A binder for this site on the DUF370 domain-containing protein of a Clostridiaceae bacterium has to solve a problem of mixed chemistry. Leucines and isoleucines offer nonpolar surface, but they lie among acidic and basic side chains and a loop whose backbone can form hydrogen bonds. The binder, a nanobody, must cover the nonpolar patches without leaving polar groups buried and unpaired. Every structure and every statement about binding here comes from computed models and their interfaces, not from measurement.

Target sequence: MAMYVNIGADIVMSAKNIIGVFDLDLLSAESVQPTNLKLLKMYEDSGFLHIIGDKIPRMAVLTLTGVWLSPLSPETLRQRLEKS

Starting nanobody: QVQLQESGGGTVQPGGSLKLSCSAAPELFSSSYIMGWFRQAPGQEREFVAGILMIGGRTYYADSVKGRFTISRDNAMNAVYLQMNSVKAEDTAVYYCAAQTRVSSTLSAETFDYWGQGTQVTVSS

Co-folded model of the target and the binder:
């Protein structure tokens, strides 16, 4: 496992800080959709929401320092995390 | 129910400018993930023009309008705007304000669940 990983848009972080990786399109189909949008707004209001890259986000990365919305696919990030 | 209302359409000469406005019901404005603009020319499908991610304020543009159009918002007025500069004949269309209330990574008409009635923009010499 790599000690550091690019989570999109040349943003590199320690893999140990990653708590979870979520596909934003799958979240849109789930029964918890209203809760997910409220949660993202809570992170924004508290200053812990980070939106990276130029394209619409595909992935949410939950980390020790907040939530990162990235145009990188969850599958690509998982592959990068498996590199070692 | 009408929850989105466009205004500001009209006739403009090529190379000119026009600003469109979209007034949203407060509850819709505060619950939207993306708000934006689509357009439809006669015989064409609705196409994405510009959008704003309501969380964080990031903006997205179709390649055909990038550098010429600017989307913005006024949270106090529950409004979204489209500043159209350097307009071309191919910009002639009905312009629709639209809102997407579910989190999604897609900017196509089928992922937007609220729509305005549309405002005509005509670019003519």
């Amino acid at each position: 496992m790599a000690m550091y990983v690019n989570i999109g848009a040349d943003i590199v972080m320690s893999a140990k800080n990653i708590i979870g990786v979520f596909d934003l399109d799958l979240l849109s189909a789930e029964s918890v959709q209203p809760t997910n949008l409220k949660l993202l707004k809570m992170y924004e209001d508290s200053g812990f929401l980070h939106i990276i890259g130029d394209k619409i986000p595909r992935m949410a990365v939950l980390t020790l320092t907040g939530v990162w919305l990235s145009p990188l696919s969850p599958e690509t990030l998982r592959q990068r995390l498996e590199k070692s | 129910q009408v929850q989105l209302q466009e205004s500001g359409g009209g006739t403009v000469q090529p190379g000119g400018s026009l600003k469109l406005s979209c007034s949203a019901a407060p509850e819709l404005f505060s619950s939207s993930y993306i708000m934006g603009w689509f357009r439809q020319a006669p015989g064409q499908e609705r196409e994405f023009v510009a959008g704003i991610l309501m969380i964080g304020g990031r903006t997205y543009y179709a390649d055909s309008v990038k550098g010429r159009f600017t989307i913005s918002r006024d949270n106090a007025m529950n409004a979204v705007y489209l500043q159209m500069n350097s307009v071309k004949a191919e910009d002639t269309a009905v312009y629709y304000c639209a809102a997407q209330t579910r989190v999604s990574s897609t900017l196509s008409a089928e992922t937007f669940d609220y729509w305005g009635q549309g405002t005509q923009v005509t670019v003519s010499s």

Residues are numbered sequentially along each chain, without an antibody numbering scheme. At the start, the binder's CDR2 loop sets Ile55 against the target's helix from Leu37 to Glu44, while binder Leu53, Arg58 and Tyr60 meet the target's Ile51 and the loop from Gly53 to Pro57. CDR3 reaches target Leu24 and Asp25, and CDR1 contributes a backbone hydrogen bond to target Lys41. Substitutions always refer to the binder.

## Variant 1: two CDR3 serines

With Ser104→Arg and Ser105→Pro, the nanobody is predicted to bind about as tightly as before. Position 104 only grazes the target as either residue. Ser105 hydrogen-bonds to target Asp25 through both backbone and side chain, which proline, lacking an amide hydrogen and a hydroxyl, cannot do. New hydrogen bonds from binder Ser31 and Thr101 to target Gln33, and from binder Tyr33 to the backbone of target Pro57, may compensate. The starting design is retained.

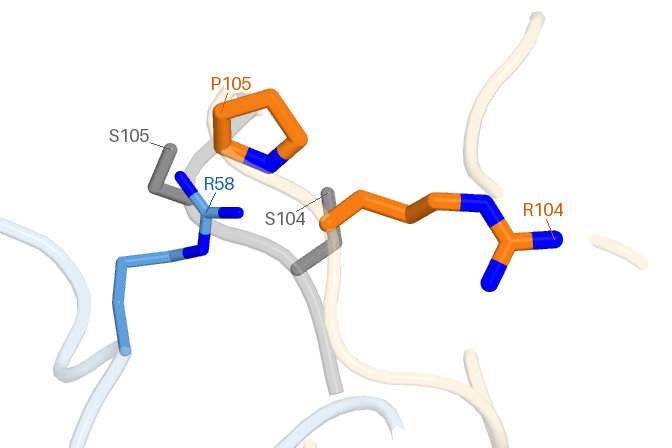
Ser105→Pro and Ser104→Arg near target Arg58, with the old binder laid onto the new pose; old side chains are gray, new ones orange and target residues blue. The close-ups each come from a single predicted structure, whose polar contacts are dashed; the discussion ignores those that don't recur across predictions.

## Variant 2: facing the target loop

Ile34→Val, Leu53→Trp, Arg58→Lys and Tyr60→Asp give a variant predicted to bind much more weakly. No reliable complex emerges, so its contacts are unknown. The original residues all engage the target between Ile51 and Pro57, and exchanging an aromatic ring for a carboxylate beside target Ile56 is one plausible cost.

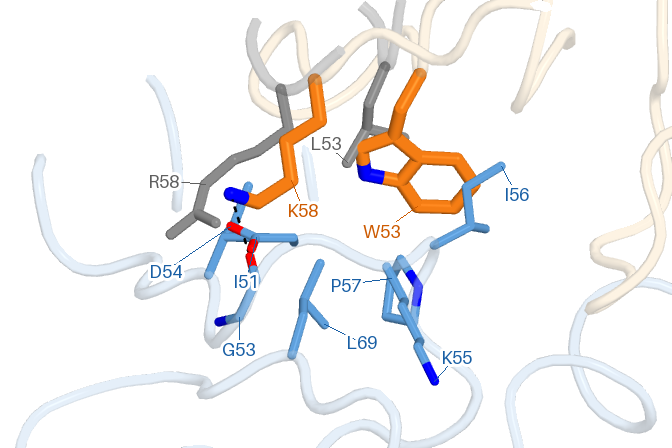
Arg58→Lys and Leu53→Trp, shown with target Ile51, Gly53 to Pro57 and Leu69.

## Variant 3: smaller side chains

Ile55→Val together with Ser104→Gly is predicted to bind more tightly. Valine keeps isoleucine's contacts with target Leu40, Lys41 and Leu49 but no longer lies against Leu37 or Glu44. Gly104, like the serine, only brushes the target, and binder Ile34 loses its contact with target Ile56.

These contacts do not explain the gain. A shorter side chain may sit more easily against the helix, or glycine may relax CDR3. Both substitutions are carried forward in what is now the best design so far. In it, binder Tyr33 touches target Leu37, and the backbone of binder Val103 bonds to target Ser28 instead of Gln33.

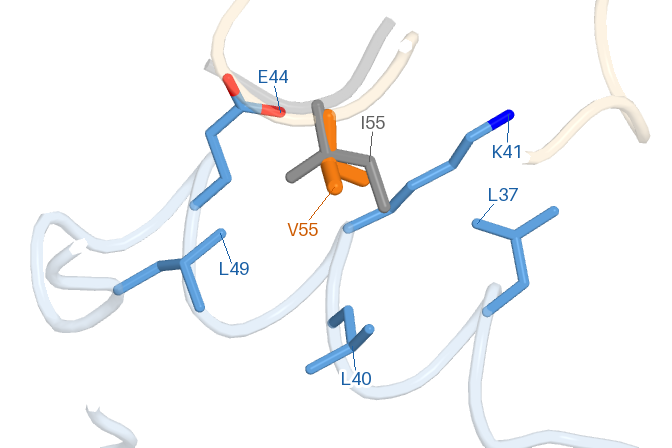
Ile55→Val with target Leu37, Leu40, Lys41, Glu44 and Leu49.

## Variant 4: hydroxyl side chains

Combining Ser31→Thr, Ser32→Tyr, Gly104→Ser and Ser105→Thr makes predicted binding much weaker. Thr105 still rests against target Arg58 but, despite its hydroxyl, loses the hydrogen bonds to target Asp25. Binder Val55 also leaves target Leu49, and binder Val103 leaves target Leu37. Tyr32 remains peripheral, and gains such as a backbone hydrogen bond from Thr31 to target Gln33 apparently fall short.

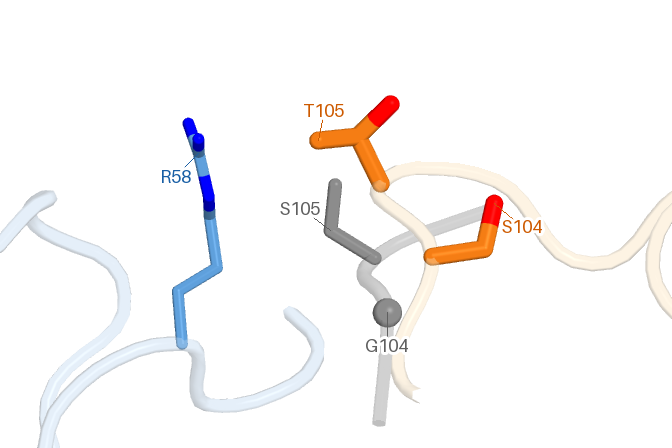
Ser105→Thr and Gly104→Ser near target Arg58, with the old binder laid onto the new pose.

## Variant 5: aromatic rings in CDR2

The variant carrying Leu53→Tyr, Gly56→Thr, Arg58→Phe and Gly104→Ala is expected to bind far more weakly, and cannot be placed on the target with confidence. Phenylalanine cannot reproduce the hydrogen bonds from binder Arg58 to the backbone of target Ile51 and Gly53. Threonine may also disturb the backbone through which binder Gly56 bonds to target Glu44.

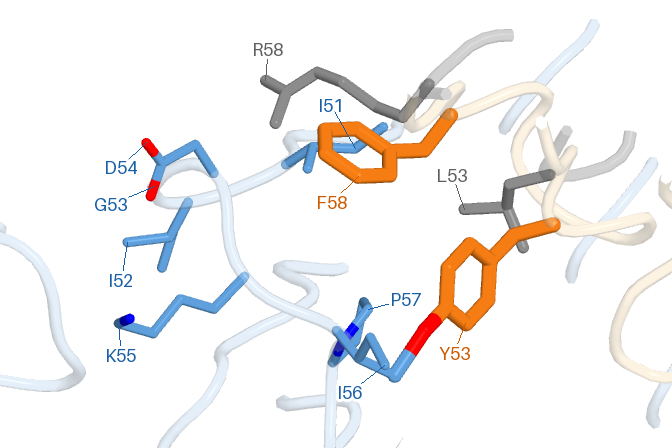
Arg58→Phe and Leu53→Tyr beside the target segment from Ile51 to Pro57.

## Variant 6: positions 56 and 60

Gly56→Ser with Tyr60→Val is predicted to bind much more weakly. Ser56 loses the backbone hydrogen bond to target Glu44, and the neighbouring binder Val55 comes away from target Leu40 and Lys41. Glycine adopts backbone angles that other residues resist, which may matter here. Meanwhile Val60 touches only target Ile56, whereas tyrosine also covers target Lys55.

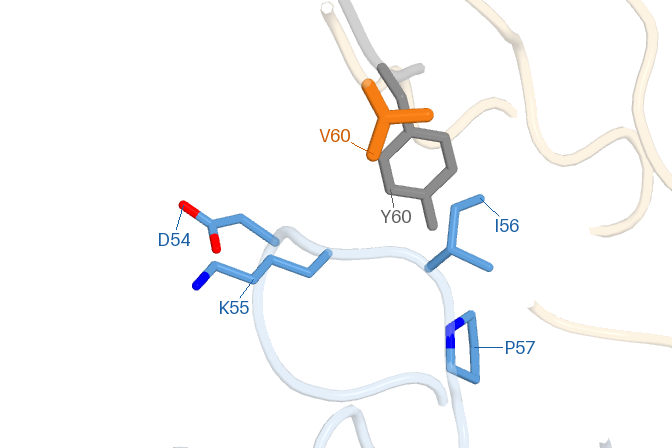
Tyr60→Val with target Asp54, Lys55, Ile56 and Pro57.

## Variant 7: positions 60 and 104

Predicted binding is also far weaker with Tyr60→Ile and Gly104→Asn. Like valine, isoleucine reaches target Ile56 but misses Lys55, suggesting that a branched chain cannot cover what a flat ring does. Asn104 merely skims target Asp25 and Ser28, and binder Arg58 no longer lies against target Ile51.

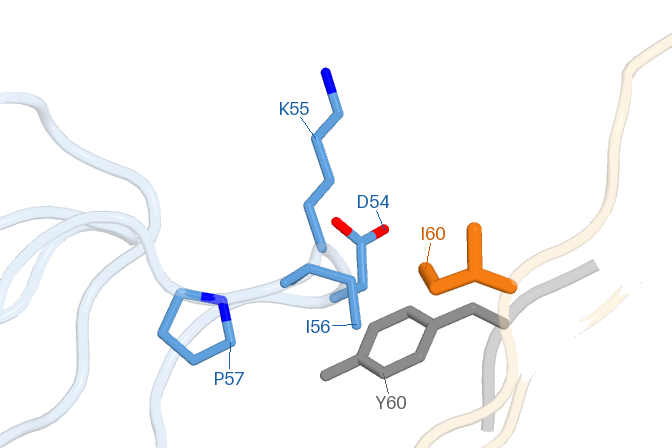
Tyr60→Ile beside the target loop from Asp54 to Pro57.

## Variant 8: the valines

Val55→Leu and Val103→Pro yield a nanobody predicted to bind much more weakly. Leucine keeps valine's partners and adds target Leu69. Proline stays on target Leu24 but gives up Leu37 and the backbone hydrogen bond to Ser28. Elsewhere, binder Arg58 loses its bond to the backbone of target Ile51, and binder Tyr60 slips off target Lys55. Extra nonpolar contact at one position thus need not improve the whole interface.

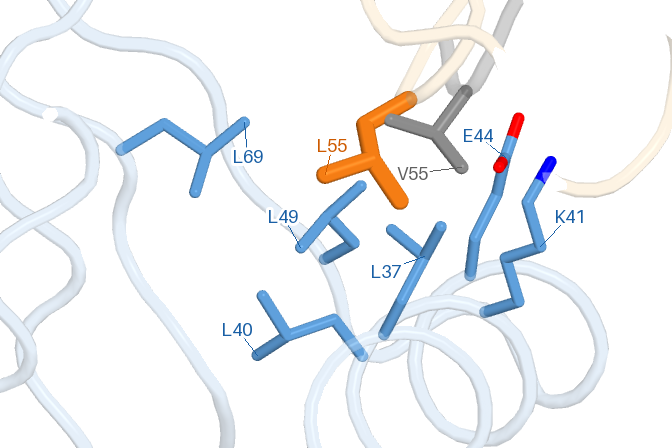
Val55→Leu with target Leu37, Leu40, Lys41, Glu44, Leu49 and Leu69.

## Variant 9: across the three loops

With Tyr33→His, Leu53→Val, Arg58→Trp and Ser105→Phe, the prediction is much weaker binding and no dependable pose. Large rings replace hydrogen-bonding side chains on both sides of the target loop, and the shorter Val53 may not reach target Pro57. These possible costs cannot be separated.

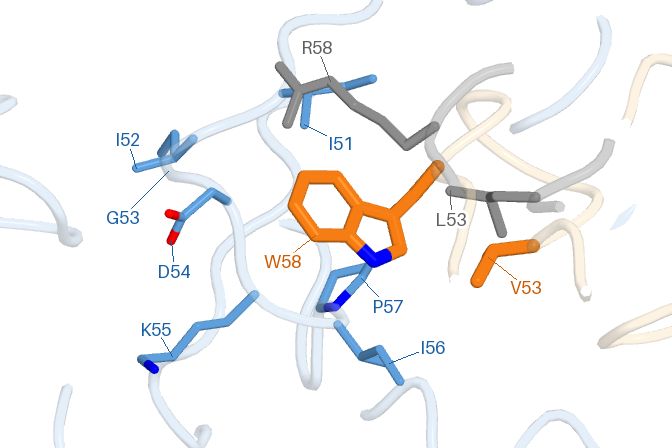
Arg58→Trp and Leu53→Val with target residues Ile51 to Pro57.

## Variant 10: glutamates in CDR2

The pair Leu53→Glu and Tyr60→Glu is predicted to bind far more weakly, again without a settled complex. The original side chains cover target Pro57, Ile56 and Lys55. Although that lysine might seem to invite an acid, burying carboxylates against proline and isoleucine would strip them of water, a likely penalty.

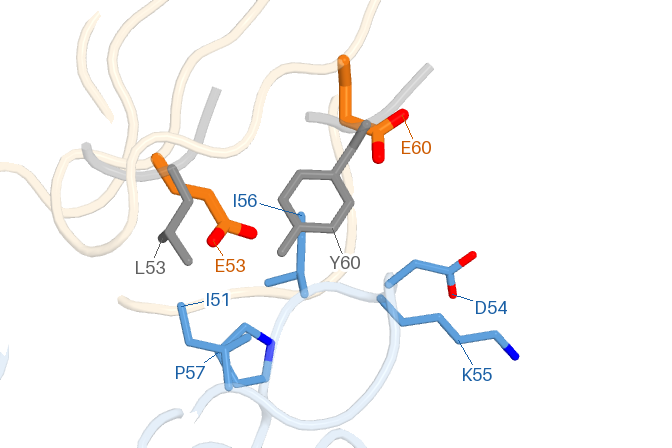
Tyr60→Glu and Leu53→Glu with target Ile51 and Asp54 to Pro57.

## Variant 11: positions 32, 55, 104 and 105

Ser32→Leu, Val55→Ile, Gly104→Ser and Ser105→Thr lead to much weaker predicted binding. The variant restores the starting residues at 55 and 104, and Ile55 now misses target Leu49. Leu32 gains no real hold on target Leu37. As in variant 4, Thr105 fails to bond to target Asp25, and binder Ser30 also loses its backbone bond to target Lys41.

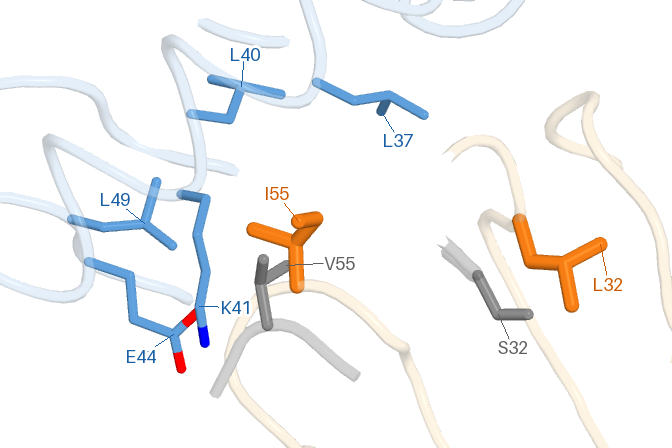
Val55→Ile and Ser32→Leu, shown with target Leu37, Leu40, Lys41, Glu44 and Leu49.

## Variant 12: polar replacements

A nanobody with Ser30→Asn, Ser32→Asn, Gly56→Arg and Ser105→Thr is predicted to bind much more weakly, and its position on the target is unresolved. Arginine could in principle pair with target Glu44, but the existing bond comes from the backbone of binder Gly56, which a long side chain may displace.

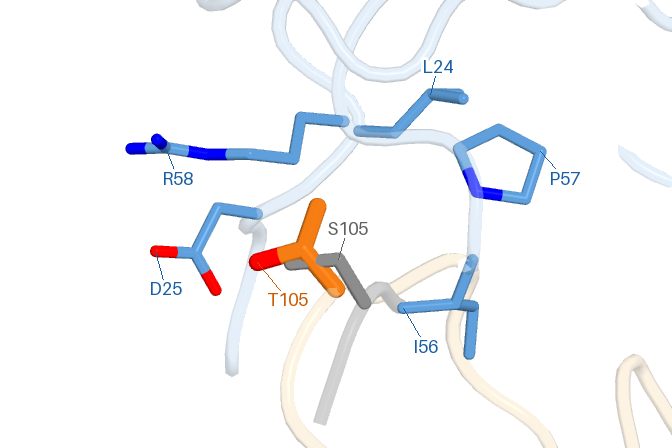
Ser105→Thr with target Leu24, Asp25, Ile56, Pro57 and Arg58.

## Variant 13: CDR1 with positions 60 and 103

For Ser31→Thr, Ser32→Asn, Tyr60→Gln and Val103→Leu, modelled binding is far weaker and no trustworthy pose is found. The serines make only glancing contact, so suspicion falls more on losing the ring over target Lys55 and Ile56, or on reshaping the side chain between target Leu24 and Leu37.

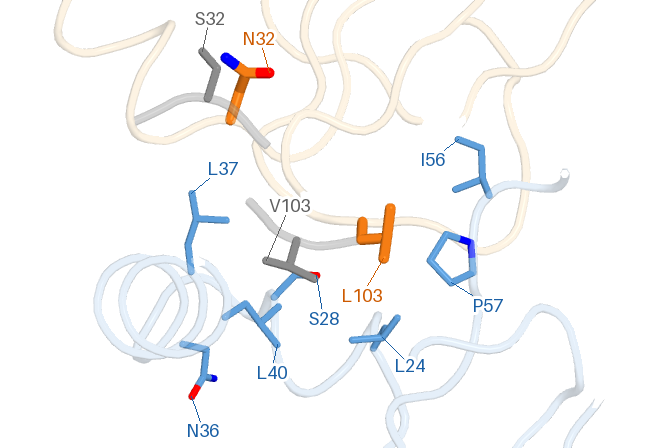
Val103→Leu and Ser32→Asn, shown with target Leu24, Ser28, Asn36, Leu37, Leu40, Ile56 and Pro57.

## Variant 14: positions 30, 56, 60 and 105

Ser30→Tyr, Gly56→Phe, Tyr60→Phe and Ser105→Asn are together predicted to bind much more weakly, with no credible complex to inspect. Three of the original residues make backbone hydrogen bonds, to target Lys41, Glu44 and Asp25, and added bulk may disrupt them. Removing tyrosine's hydroxyl is the mildest change and cannot be judged in this company.

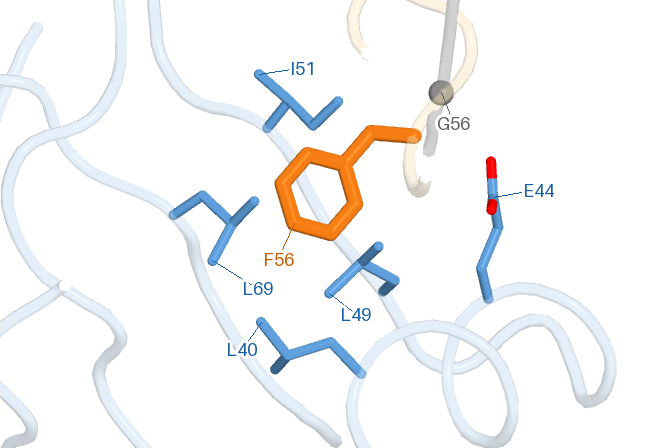
Gly56→Phe with target Leu40, Glu44, Leu49, Ile51 and Leu69.

## Variant 15: positions 29, 55, 105 and 109

Much weaker binding is predicted for Phe29→Tyr, Val55→Ile, Ser105→Lys and Ala109→Pro. Positions 29 and 109 have no lasting target contact before or after, and Ile55 again misses target Leu49. Lys105 gives up the bonds to target Asp25 and brings a positive charge close to target Arg58. That repulsion may help explain why the nanobody shifts, losing contact with target Leu37 through Tyr33 and Val103.

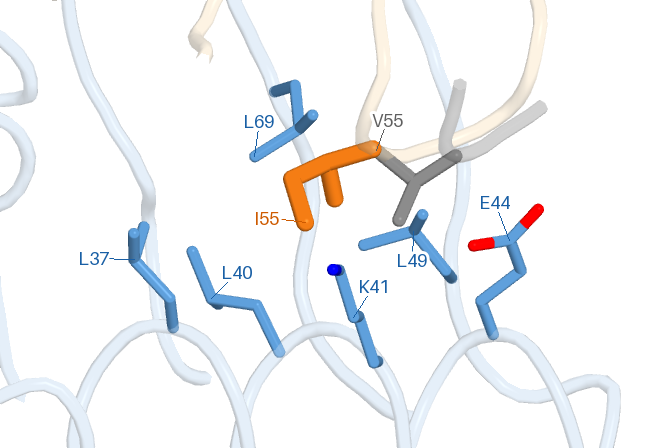
Val55→Ile among target Leu37, Leu40, Lys41, Glu44, Leu49 and Leu69.

## Variant 16: valine and arginine

Tyr60→Val with Ser105→Arg is predicted to bind far more weakly, leaving the pose uncertain. The variant repeats two features seen above: a short branched chain in place of the ring over target Lys55, and a cation at the position next to target Arg58. Either could be responsible.

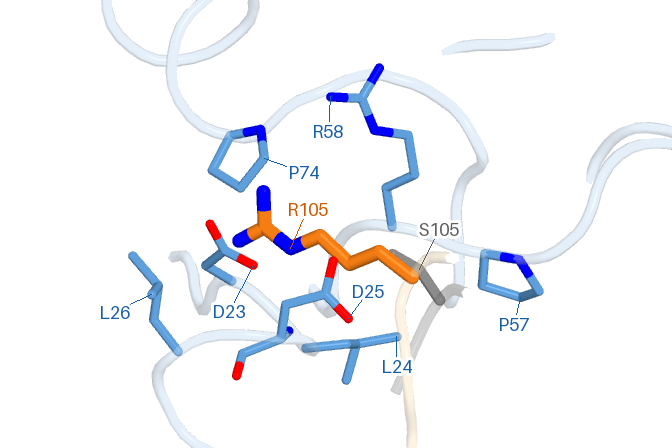
Ser105→Arg, with the variant laid onto the earlier design's pose, near target Asp23 to Leu26, Pro57, Arg58 and Pro74.

## Variant 17: positions 31, 53, 58 and 105

Ser31→Asn, Leu53→Phe, Arg58→Ser and Ser105→Gln leave predicted binding about the same. The nanobody shifts, with Asn31 still peripheral and Phe53 keeping the contact with target Pro57. Ser58 loses the hydrogen bonds to the target backbone, and binder Val103 leaves target Leu24 and Leu37. In apparent compensation, neutral Gln105 hydrogen-bonds to target Arg58, while binder Arg102 forms a salt bridge with target Asp25. Neither binder Arg58 nor Ser105 is therefore indispensable. Variant 3 remains the best design so far.

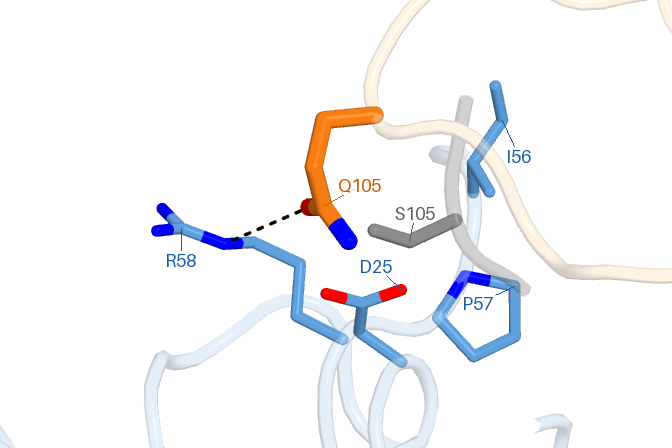
Ser105→Gln with target Asp25, Ile56, Pro57 and Arg58.

## Variant 18: positions 33, 58, 60 and 103

With Tyr33→Met, Arg58→Lys, Tyr60→Phe and Val103→His, the nanobody is predicted to bind more tightly. His103 retains target Leu24 and the backbone bond to Ser28, trades Leu37 for Ile56, and adds a hydrogen bond to the backbone of target Pro57. Its ring, both flat and polar, seems suited to this mixed surface. Met33 lies against target Ser28 instead of Leu37.

Lys58 keeps the contact with target Ile51 and the bond to the Gly53 backbone, and also meets Asp54. Phe60 covers target Lys55 and Ile56 without needing a hydroxyl. Binder Ser31 and Thr101 gain backbone bonds to target Gln33, although binder Val55 loses target Lys41 and Leu49, and binder Ser105 loses its backbone bond to target Asp25. No single substitution can take the credit, and all four are kept.

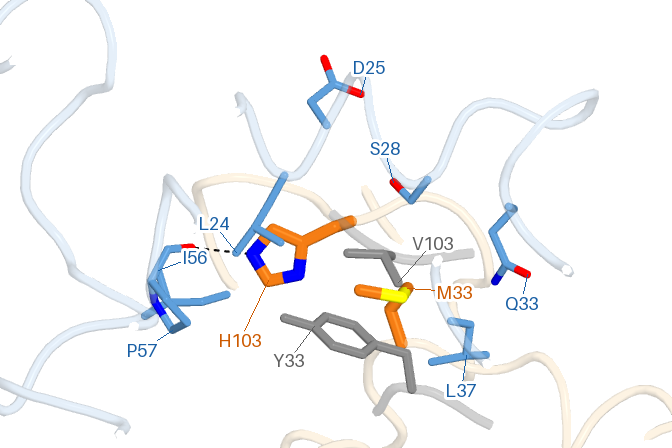
Val103→His and Tyr33→Met with target Leu24, Asp25, Ser28, Gln33, Leu37, Ile56 and Pro57.

## The resulting design

Variant 18 is the best design overall. It carries Tyr33→Met, Ile55→Val, Arg58→Lys, Tyr60→Phe, Val103→His and Ser104→Gly, has a confidently modelled interface, and is predicted to bind much more tightly than the starting nanobody.

Final sequence: QVQLQESGGGTVQPGGSLKLSCSAAPELFSSSMIMGWFRQAPGQEREFVAGILMVGGKTFYADSVKGRFTISRDNAMNAVYLQMNSVKAEDTAVYYCAAQTRHGSTLSAETFDYWGQGTQVTVSS

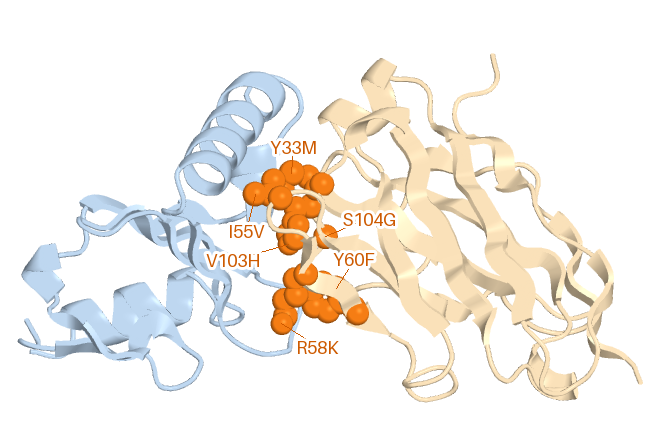
The whole final complex, with the target pale blue, the binder pale orange and side chains that differ from the start as orange spheres.

## What the target asks of a binder

The predictions favor nonpolar cover for the target's Lys55 to Pro57: an aromatic ring at binder position 60 and leucine or phenylalanine at 53, supported by binder Ile34 and Leu107 against target Ile56. Lysine or arginine at binder 58 reaches the backbone of that loop, and histidine at 103 combines contact with target Leu24 and hydrogen bonding.

At the target's Leu40 and Glu44, they favor a compact binder Val55 followed by Gly56, with Gly104 in CDR3. In the final model, binder Arg73 and Arg102 pair with target Glu44 and Asp25, while binder Ser30, Ser31 and Thr101 make backbone bonds to target Lys41 and Gln33.

Because substitutions always come in groups, the cautions are inferences. The predictions disfavor acids at binder positions 53 and 60, short or branched chains at 60, aromatic rings at 58, any side chain at 56, and a positive charge at 105 beside the target's Arg58.